Student: The target is an acyl carrier protein from Aquificota: MVKVEDIIALIGEIESLKDKVKSLDPSASVYEQGIDSLDMLSVFLAIQEKYGIDIPDEDIPNLTSIKDIVEYINDRKG

The starting design is an 84-residue minibinder: MLRSLRRMARRLLRRVERMLAAMDPDDPAAARVALERLRRIAEFLLRRIERAMRREQQGQPTPESIIRFFRQKLREVAEAIARV

Modelled complex:
Amino acid sequence: MVKVEDIIALIGEIESLKDKVKSLDPSASVYEQGIDSLDMLSVFLAIQEKYGIDIPDEDIPNLTSIKDIVEYINDRKG
Amino acid sequence: MLRSLRRMARRLLRRVERMLAAMDPDDPAAARVALERLRRIAEFLLRRIERAMRREQQGQPTPESIIRFFRQKLREVAEAIARV
Repeated sequence: MVKVEDIIALIGEIESLKDKVKSLDPSASVYEQGIDSLDMLSVFLAIQEKYGIDIPDEDIPNLTSIKDIVEYINDRKG
Repeated sequence: MLRSLRRMARRLLRRVERMLAAMDPDDPAAARVALERLRRIAEFLLRRIERAMRREQQGQPTPESIIRFFRQKLREVAEAIARV
């Protein structure tokens, strides 16, 4: 099972985000916390590479919080 | 319309790759990090556009919202490259 801490660690590996990640509220929208959409594309790319999943283009706008992302990954990994 | 987005994605990817190849070891590390991130994003968008083109050849139309998504992200990539 992927946990919130795992996604926080993954985001922290992205240079442009590593200083912001510790202050993120996992249940709130990352976009409301100062993360831009290009940064989130980097996050989704890293998620796909690490967990071997494919995120459909239409699902990306719905994945706005770390908690939502964790639930999405665990549902897709089965 | 997907063909024009593919051409734009390829152009942006080539531009980033040329900028990376032209970098001097004395250049700021932050610039290399930013360009490598933009290369990965441009490659991602290109792959998704090409997948959408293959789906259209198989009779699966691409929703307009996804076309707008590709176009907007490519514009954002172009603007980000210009700021480096």

How does it sit?

Tutor: Its second and third helices cover a hydrophobic patch formed by the target's Leu38, Leu41, Leu45 and Ile60. Around it, binder arginines pair with the target's acidic Asp39, Glu49, Asp54 and Asp57. Every structure and binding outcome here comes from computation, not experiment.

Student: The binder's Phe70 rests against the target's Asp57. Would F70P make the complex more or less stable?

Tutor: Far less stable, by prediction, with no reliable pose. Proline lacks the backbone hydrogen a helix needs, so it probably disrupts helix 3.

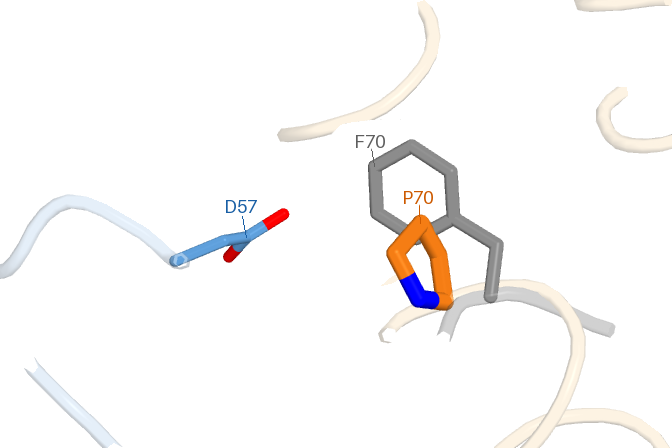
F70P near the target's Asp57, with the old side chain gray, the new one orange and target residues blue. Each close-up shows one of several predicted models, with close polar atoms joined by dashes; the text counts only contacts that most of the models share.

Student: The binder's Lys73 and Glu76 both hydrogen-bond to the target's Ser37, and touch its Leu41 and Leu38 respectively. After K73H+E76K, does binding go down or up?

Tutor: Predicted binding goes up, and this becomes the working design. His73 and Lys76 keep the same contacts. Shedding a negative charge may suit this acidic target, but neither swap can be credited alone.

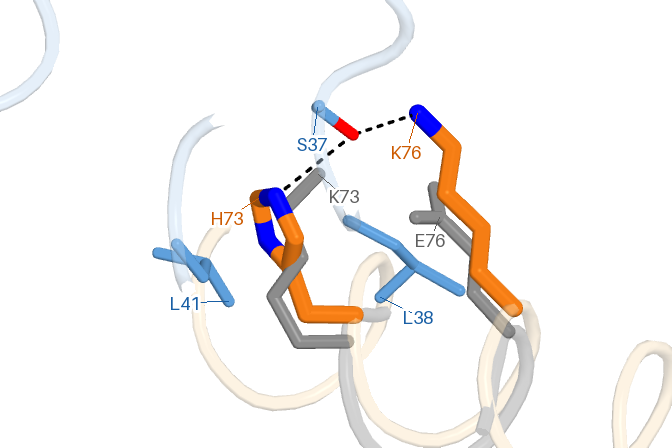
K73H+E76K with the target's Ser37, Leu38 and Leu41.

Student: In the working design, Arg40 only grazes the target's Leu45. Does R40F strengthen the hold?

Tutor: No, modelled binding gets much weaker. Phenylalanine also just grazes Leu45, while the binder's Arg51 loses its salt bridge to Asp57. Giving up a positive charge may hurt, though the contacts explain little.

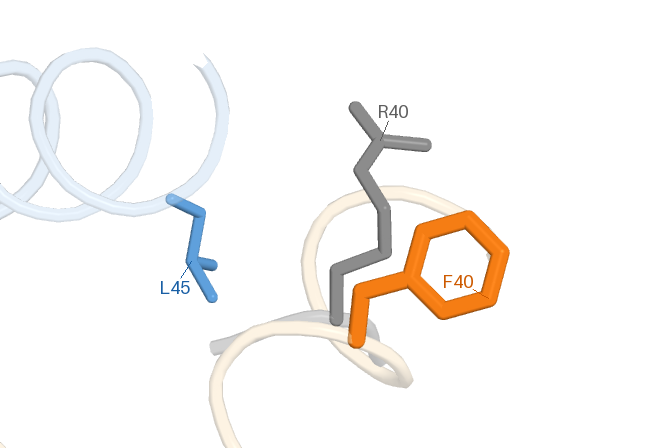
R40F beside the target's Leu45.

Student: On helix 2, Arg37 pairs with the target's Asp39, and Ile41 lies against its Leu38. Your call on R37Y+I41M: keep, cut or indifferent?

Tutor: Cut; predicted binding worsens sharply, and no dependable pose emerges. Losing the charge pair or reshaping the hydrophobic contact could be responsible.

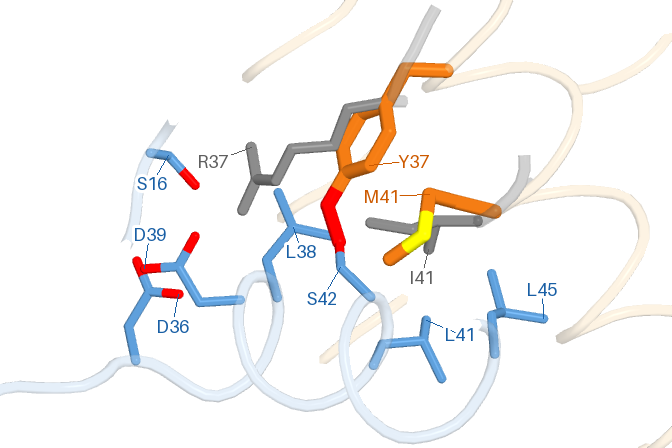
R37Y+I41M near the target's Leu38, Asp39, Leu41 and Ser42.

Student: Our Lys76 hydrogen-bonds to the target's Ser37 and leans on Leu38. Does K76Q strengthen or weaken the complex?

Tutor: Neither, in the prediction, so lysine stays. Glutamine makes both contacts, suggesting that this position needs no positive charge.

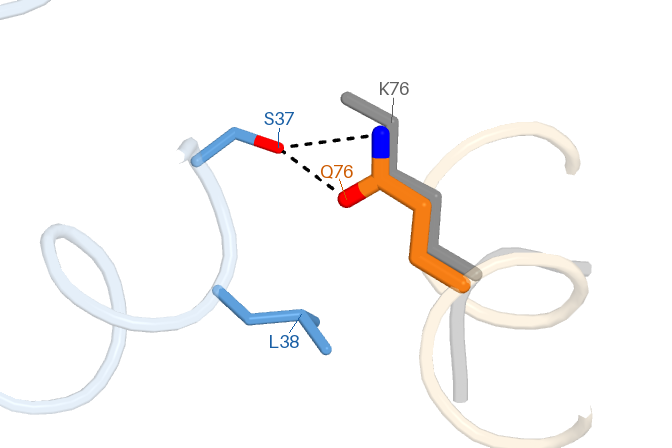
K76Q with the target's Ser37 and Leu38.

Student: Leu12, on binder helix 1, has no lasting contact with the target. Would L12N mature affinity?

Tutor: Yes, computed affinity improves, and the swap joins the working design. Asn12 makes no lasting contact either, so any effect is presumably indirect. The binder's Arg51 loses its bridge to Asp57 here too, so that bridge appears dispensable.

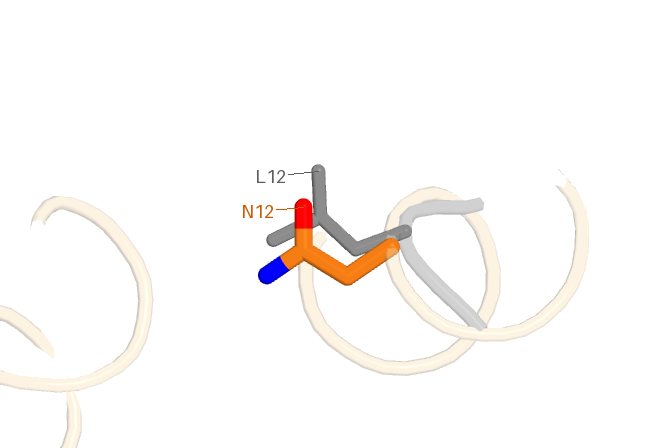
L12N, with no target residue close enough to draw.

Student: The binder's Val33 brushes Glu15, in a target loop. With V33A, is the complex more or less stable?

Tutor: About equally stable in the model, and valine stays. Alanine loses that light contact, which apparently contributes little.

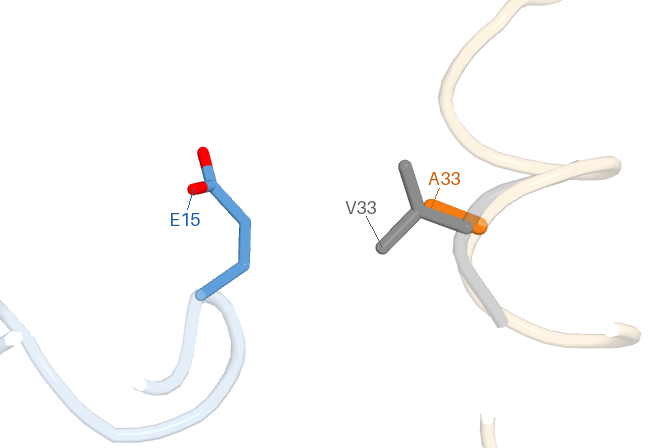
V33A near the target's Glu15.

Student: Val77, on helix 3, sits against the target's Leu38. After V77A, does binding fall or rise?

Tutor: It is predicted to fall. Alanine hardly reaches Leu38, probably leaving that hydrophobic side chain less well covered.

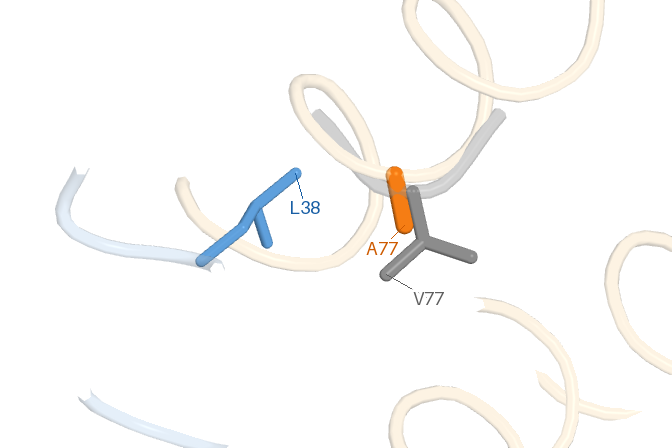
V77A beside the target's Leu38.

Student: Our Arg48 bridges to the target's Asp54 and Asp57, and hydrogen-bonds to Gln48 and the Ile55 backbone. Our His73 contacts Ser37 and Leu41. Does R48E+H73T strengthen the hold?

Tutor: No, expected binding is far weaker. Glu48 brings negative charge close to both aspartates. Thr73 keeps the Ser37 bond but loses Leu41, and the binder's Lys76 releases Ser37. Repulsion is the likeliest cause, though this variant doesn't isolate it.

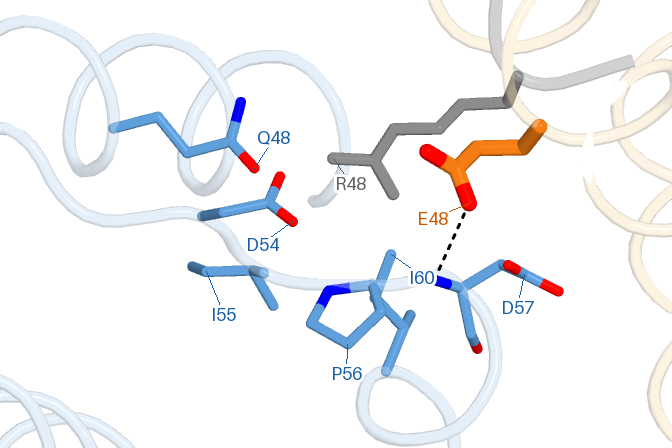
R48E among the target's Gln48, Asp54, Ile55 and Asp57.

Student: The binder's Arg51 still pairs with the target's Asp54. Keep, cut or indifferent on R51N?

Tutor: Cut; computed binding worsens. Short, neutral asparagine makes no stable contact. The binder's Arg55 picks up a bridge to Asp57, but that seems not to replace the one to Asp54.

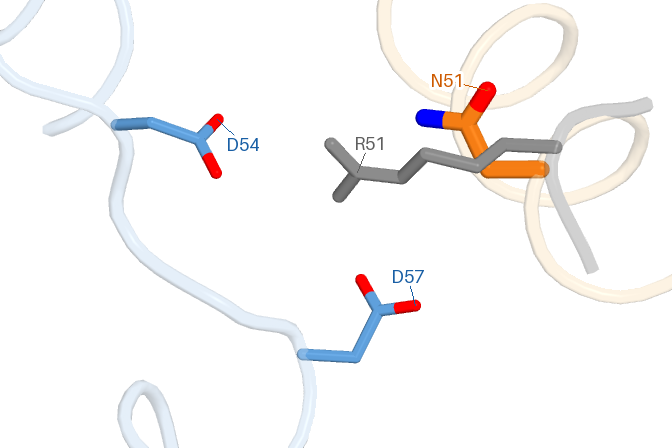
R51N near the target's Asp54 and Asp57.

Student: Our Arg37 now lies against the target's Ser42, while our His73 contacts Ser37 and Leu41. Does R37K+H73N strengthen or weaken the complex?

Tutor: Neither, by prediction, so the working design stands. Lys37 forms a salt bridge with Asp39, and Asn73 keeps histidine's contacts. Both swaps could be neutral, or they could cancel.

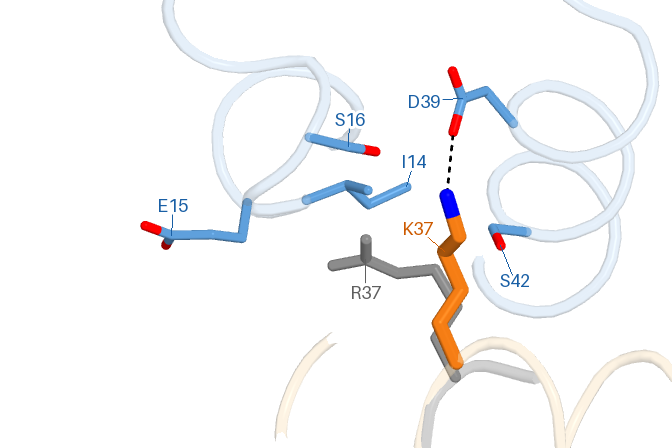
R37K near the target's Asp39 and Ser42.

Student: The binder's Phe69 nestles against the target's Leu41 and Ile60. Would F69V mature affinity?

Tutor: No, it greatly erodes predicted affinity. Valine holds neither contact, probably because it is too short. The binder's Phe44 and Leu45 take up contact with Leu41, but its Arg48 loses the Asp54 bridge.

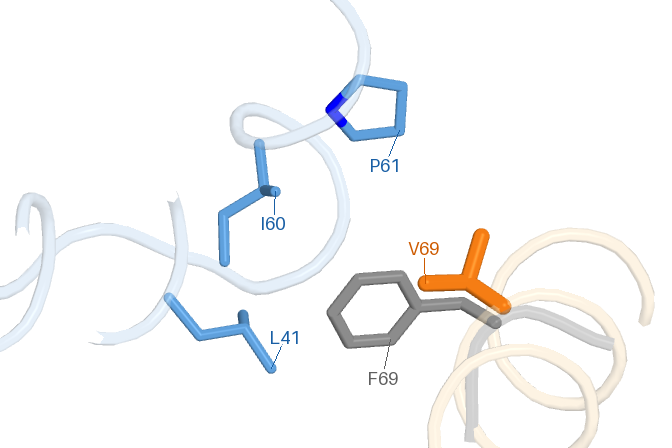
F69V with the target's Leu41, Ile60 and Pro61.

Student: Back to our Arg51 and its bridge to the target's Asp54. Would R51F leave the complex more or less stable?

Tutor: Much less stable in the model, which finds no convincing pose. Like asparagine, phenylalanine cannot pair with the aspartate, and a bulky nonpolar ring probably suits this acidic edge even less.

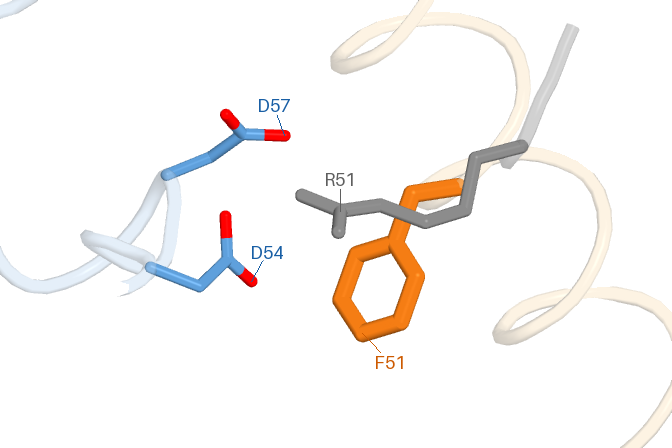
R51F near the target's Asp54 and Asp57.

Student: With our Arg37 resting on the target's Ser42, does binding go down or up after R37L?

Tutor: Predicted binding stays level, and the swap is not adopted. Leucine rests on Ser42 too, suggesting that arginine's charge does little in that arrangement.

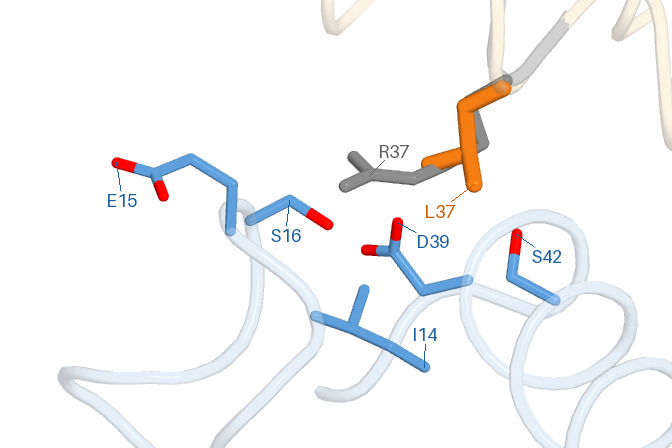
R37L near the target's Asp39 and Ser42.

Student: Again our Phe69, against the target's Leu41 and Ile60. Does F69M strengthen the hold?

Tutor: No, modelled binding stays roughly where it was, so phenylalanine remains. Methionine keeps Ile60 and reaches Asp57 and Pro61, while the binder's Leu45 covers Leu41. Our Arg48 loses several polar contacts, and our Arg51 takes over the Ile55 backbone bond. Compared with valine, a long hydrophobic chain seems sufficient.

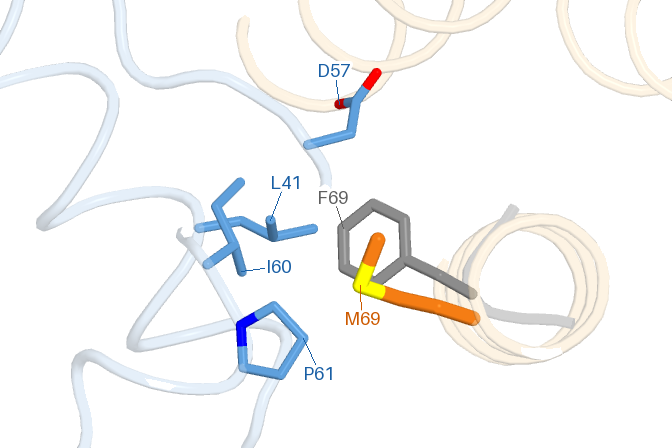
F69M with the target's Leu41, Asp57, Ile60 and Pro61.

Student: The binder's Phe44 touches the target's Leu45, and its Ile66 touches Asp57 and Glu58. Your call on F44Y+I66E?

Tutor: Cut; predicted binding drops steeply. Tyr44 keeps Leu45 and adds Leu41, while Glu66 puts a negative charge beside Asp57. Repulsion is plausible, but the tyrosine cannot be cleared.

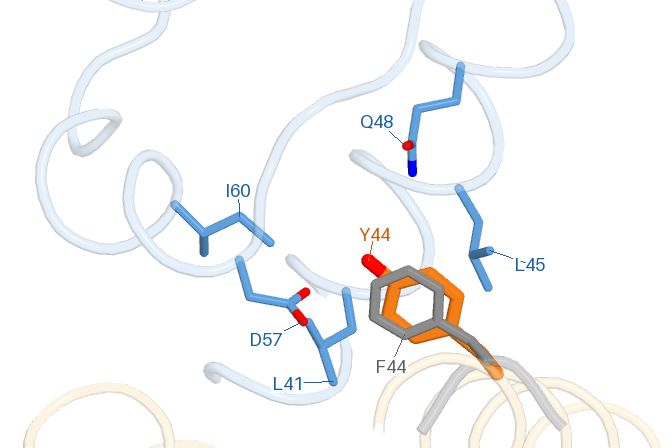
F44Y near the target's Leu41, Leu45 and Gln48.

Student: Our Ala80 just skims the target's Leu38. Does A80N strengthen or weaken the complex?

Tutor: Neither, as computed, so alanine stays. Asn80 and the binder's His73 both gain contact with Leu38, but polar groups may earn little against a leucine.

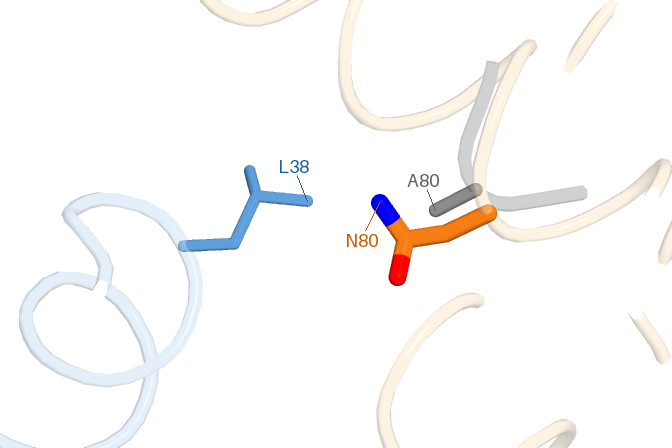
A80N beside the target's Leu38.

Student: Our Arg37 still rests on the target's Ser42. Would R37K by itself mature affinity?

Tutor: Yes, predicted affinity improves, and the swap is carried forward. Lysine forms a salt bridge with Asp39, probably the advantage it has over arginine and leucine here. This suggests that H73N offset the gain when the two were combined.

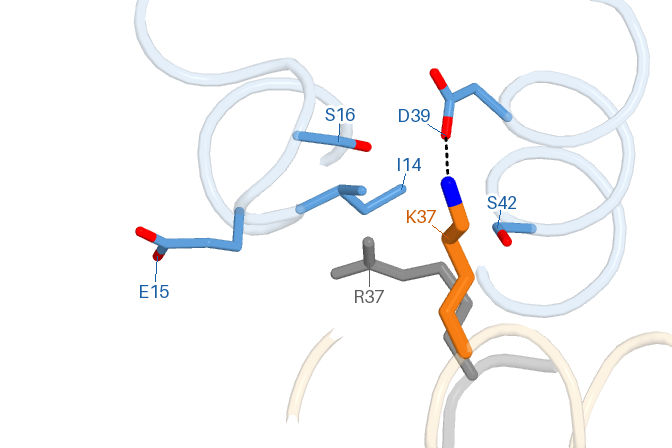
R37K with the target's Asp39 and Ser42.

Student: Which design comes out best overall?

Tutor: The one carrying L12N+R37K+K73H+E76K, predicted to bind far better than the start, with a confidently modelled interface: MLRSLRRMARRNLRRVERMLAAMDPDDPAAARVALEKLRRIAEFLLRRIERAMRREQQGQPTPESIIRFFRQHLRKVAEAIARV

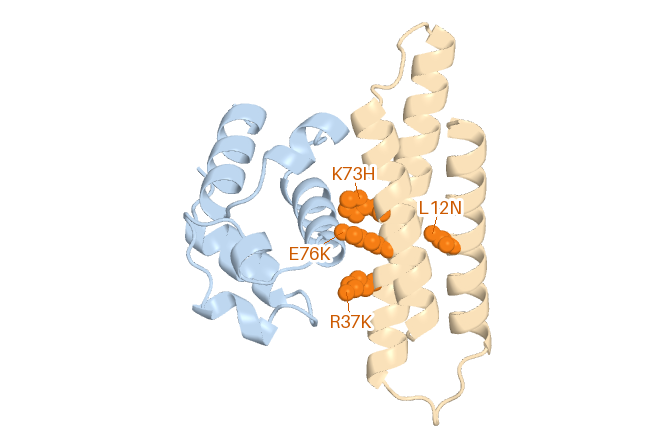
The whole final complex, with the target pale blue, the binder pale orange and side chains that differ from the start as orange spheres.

Student: So what does this target want from a binder?

Tutor: The predictions favor hydrophobic cover for its central patch, ringed by positive charge. Binder position 69 wants a large nonpolar side chain, phenylalanine or methionine, against Ile60, and position 77 favors valine over alanine against Leu38. Ile41 and Phe44 complete the cover, though neither is varied alone.

At the rim, the predictions favor Lys37 facing the target's Asp39, Arg48 and Arg51 facing its Asp54 and Asp57 region, and keeping Arg40. Polar side chains at binder positions 73 and 76 bond to Ser37, with histidine preferred over asparagine at 73 and either lysine or glutamine at 76. Away from the interface, Asn12 is favored for unclear reasons.

Avoid proline within helix 3, shrinking the central hydrophobic residues, phenylalanine at 40 or 51, and probably any acidic side chain near the target's Asp54 and Asp57.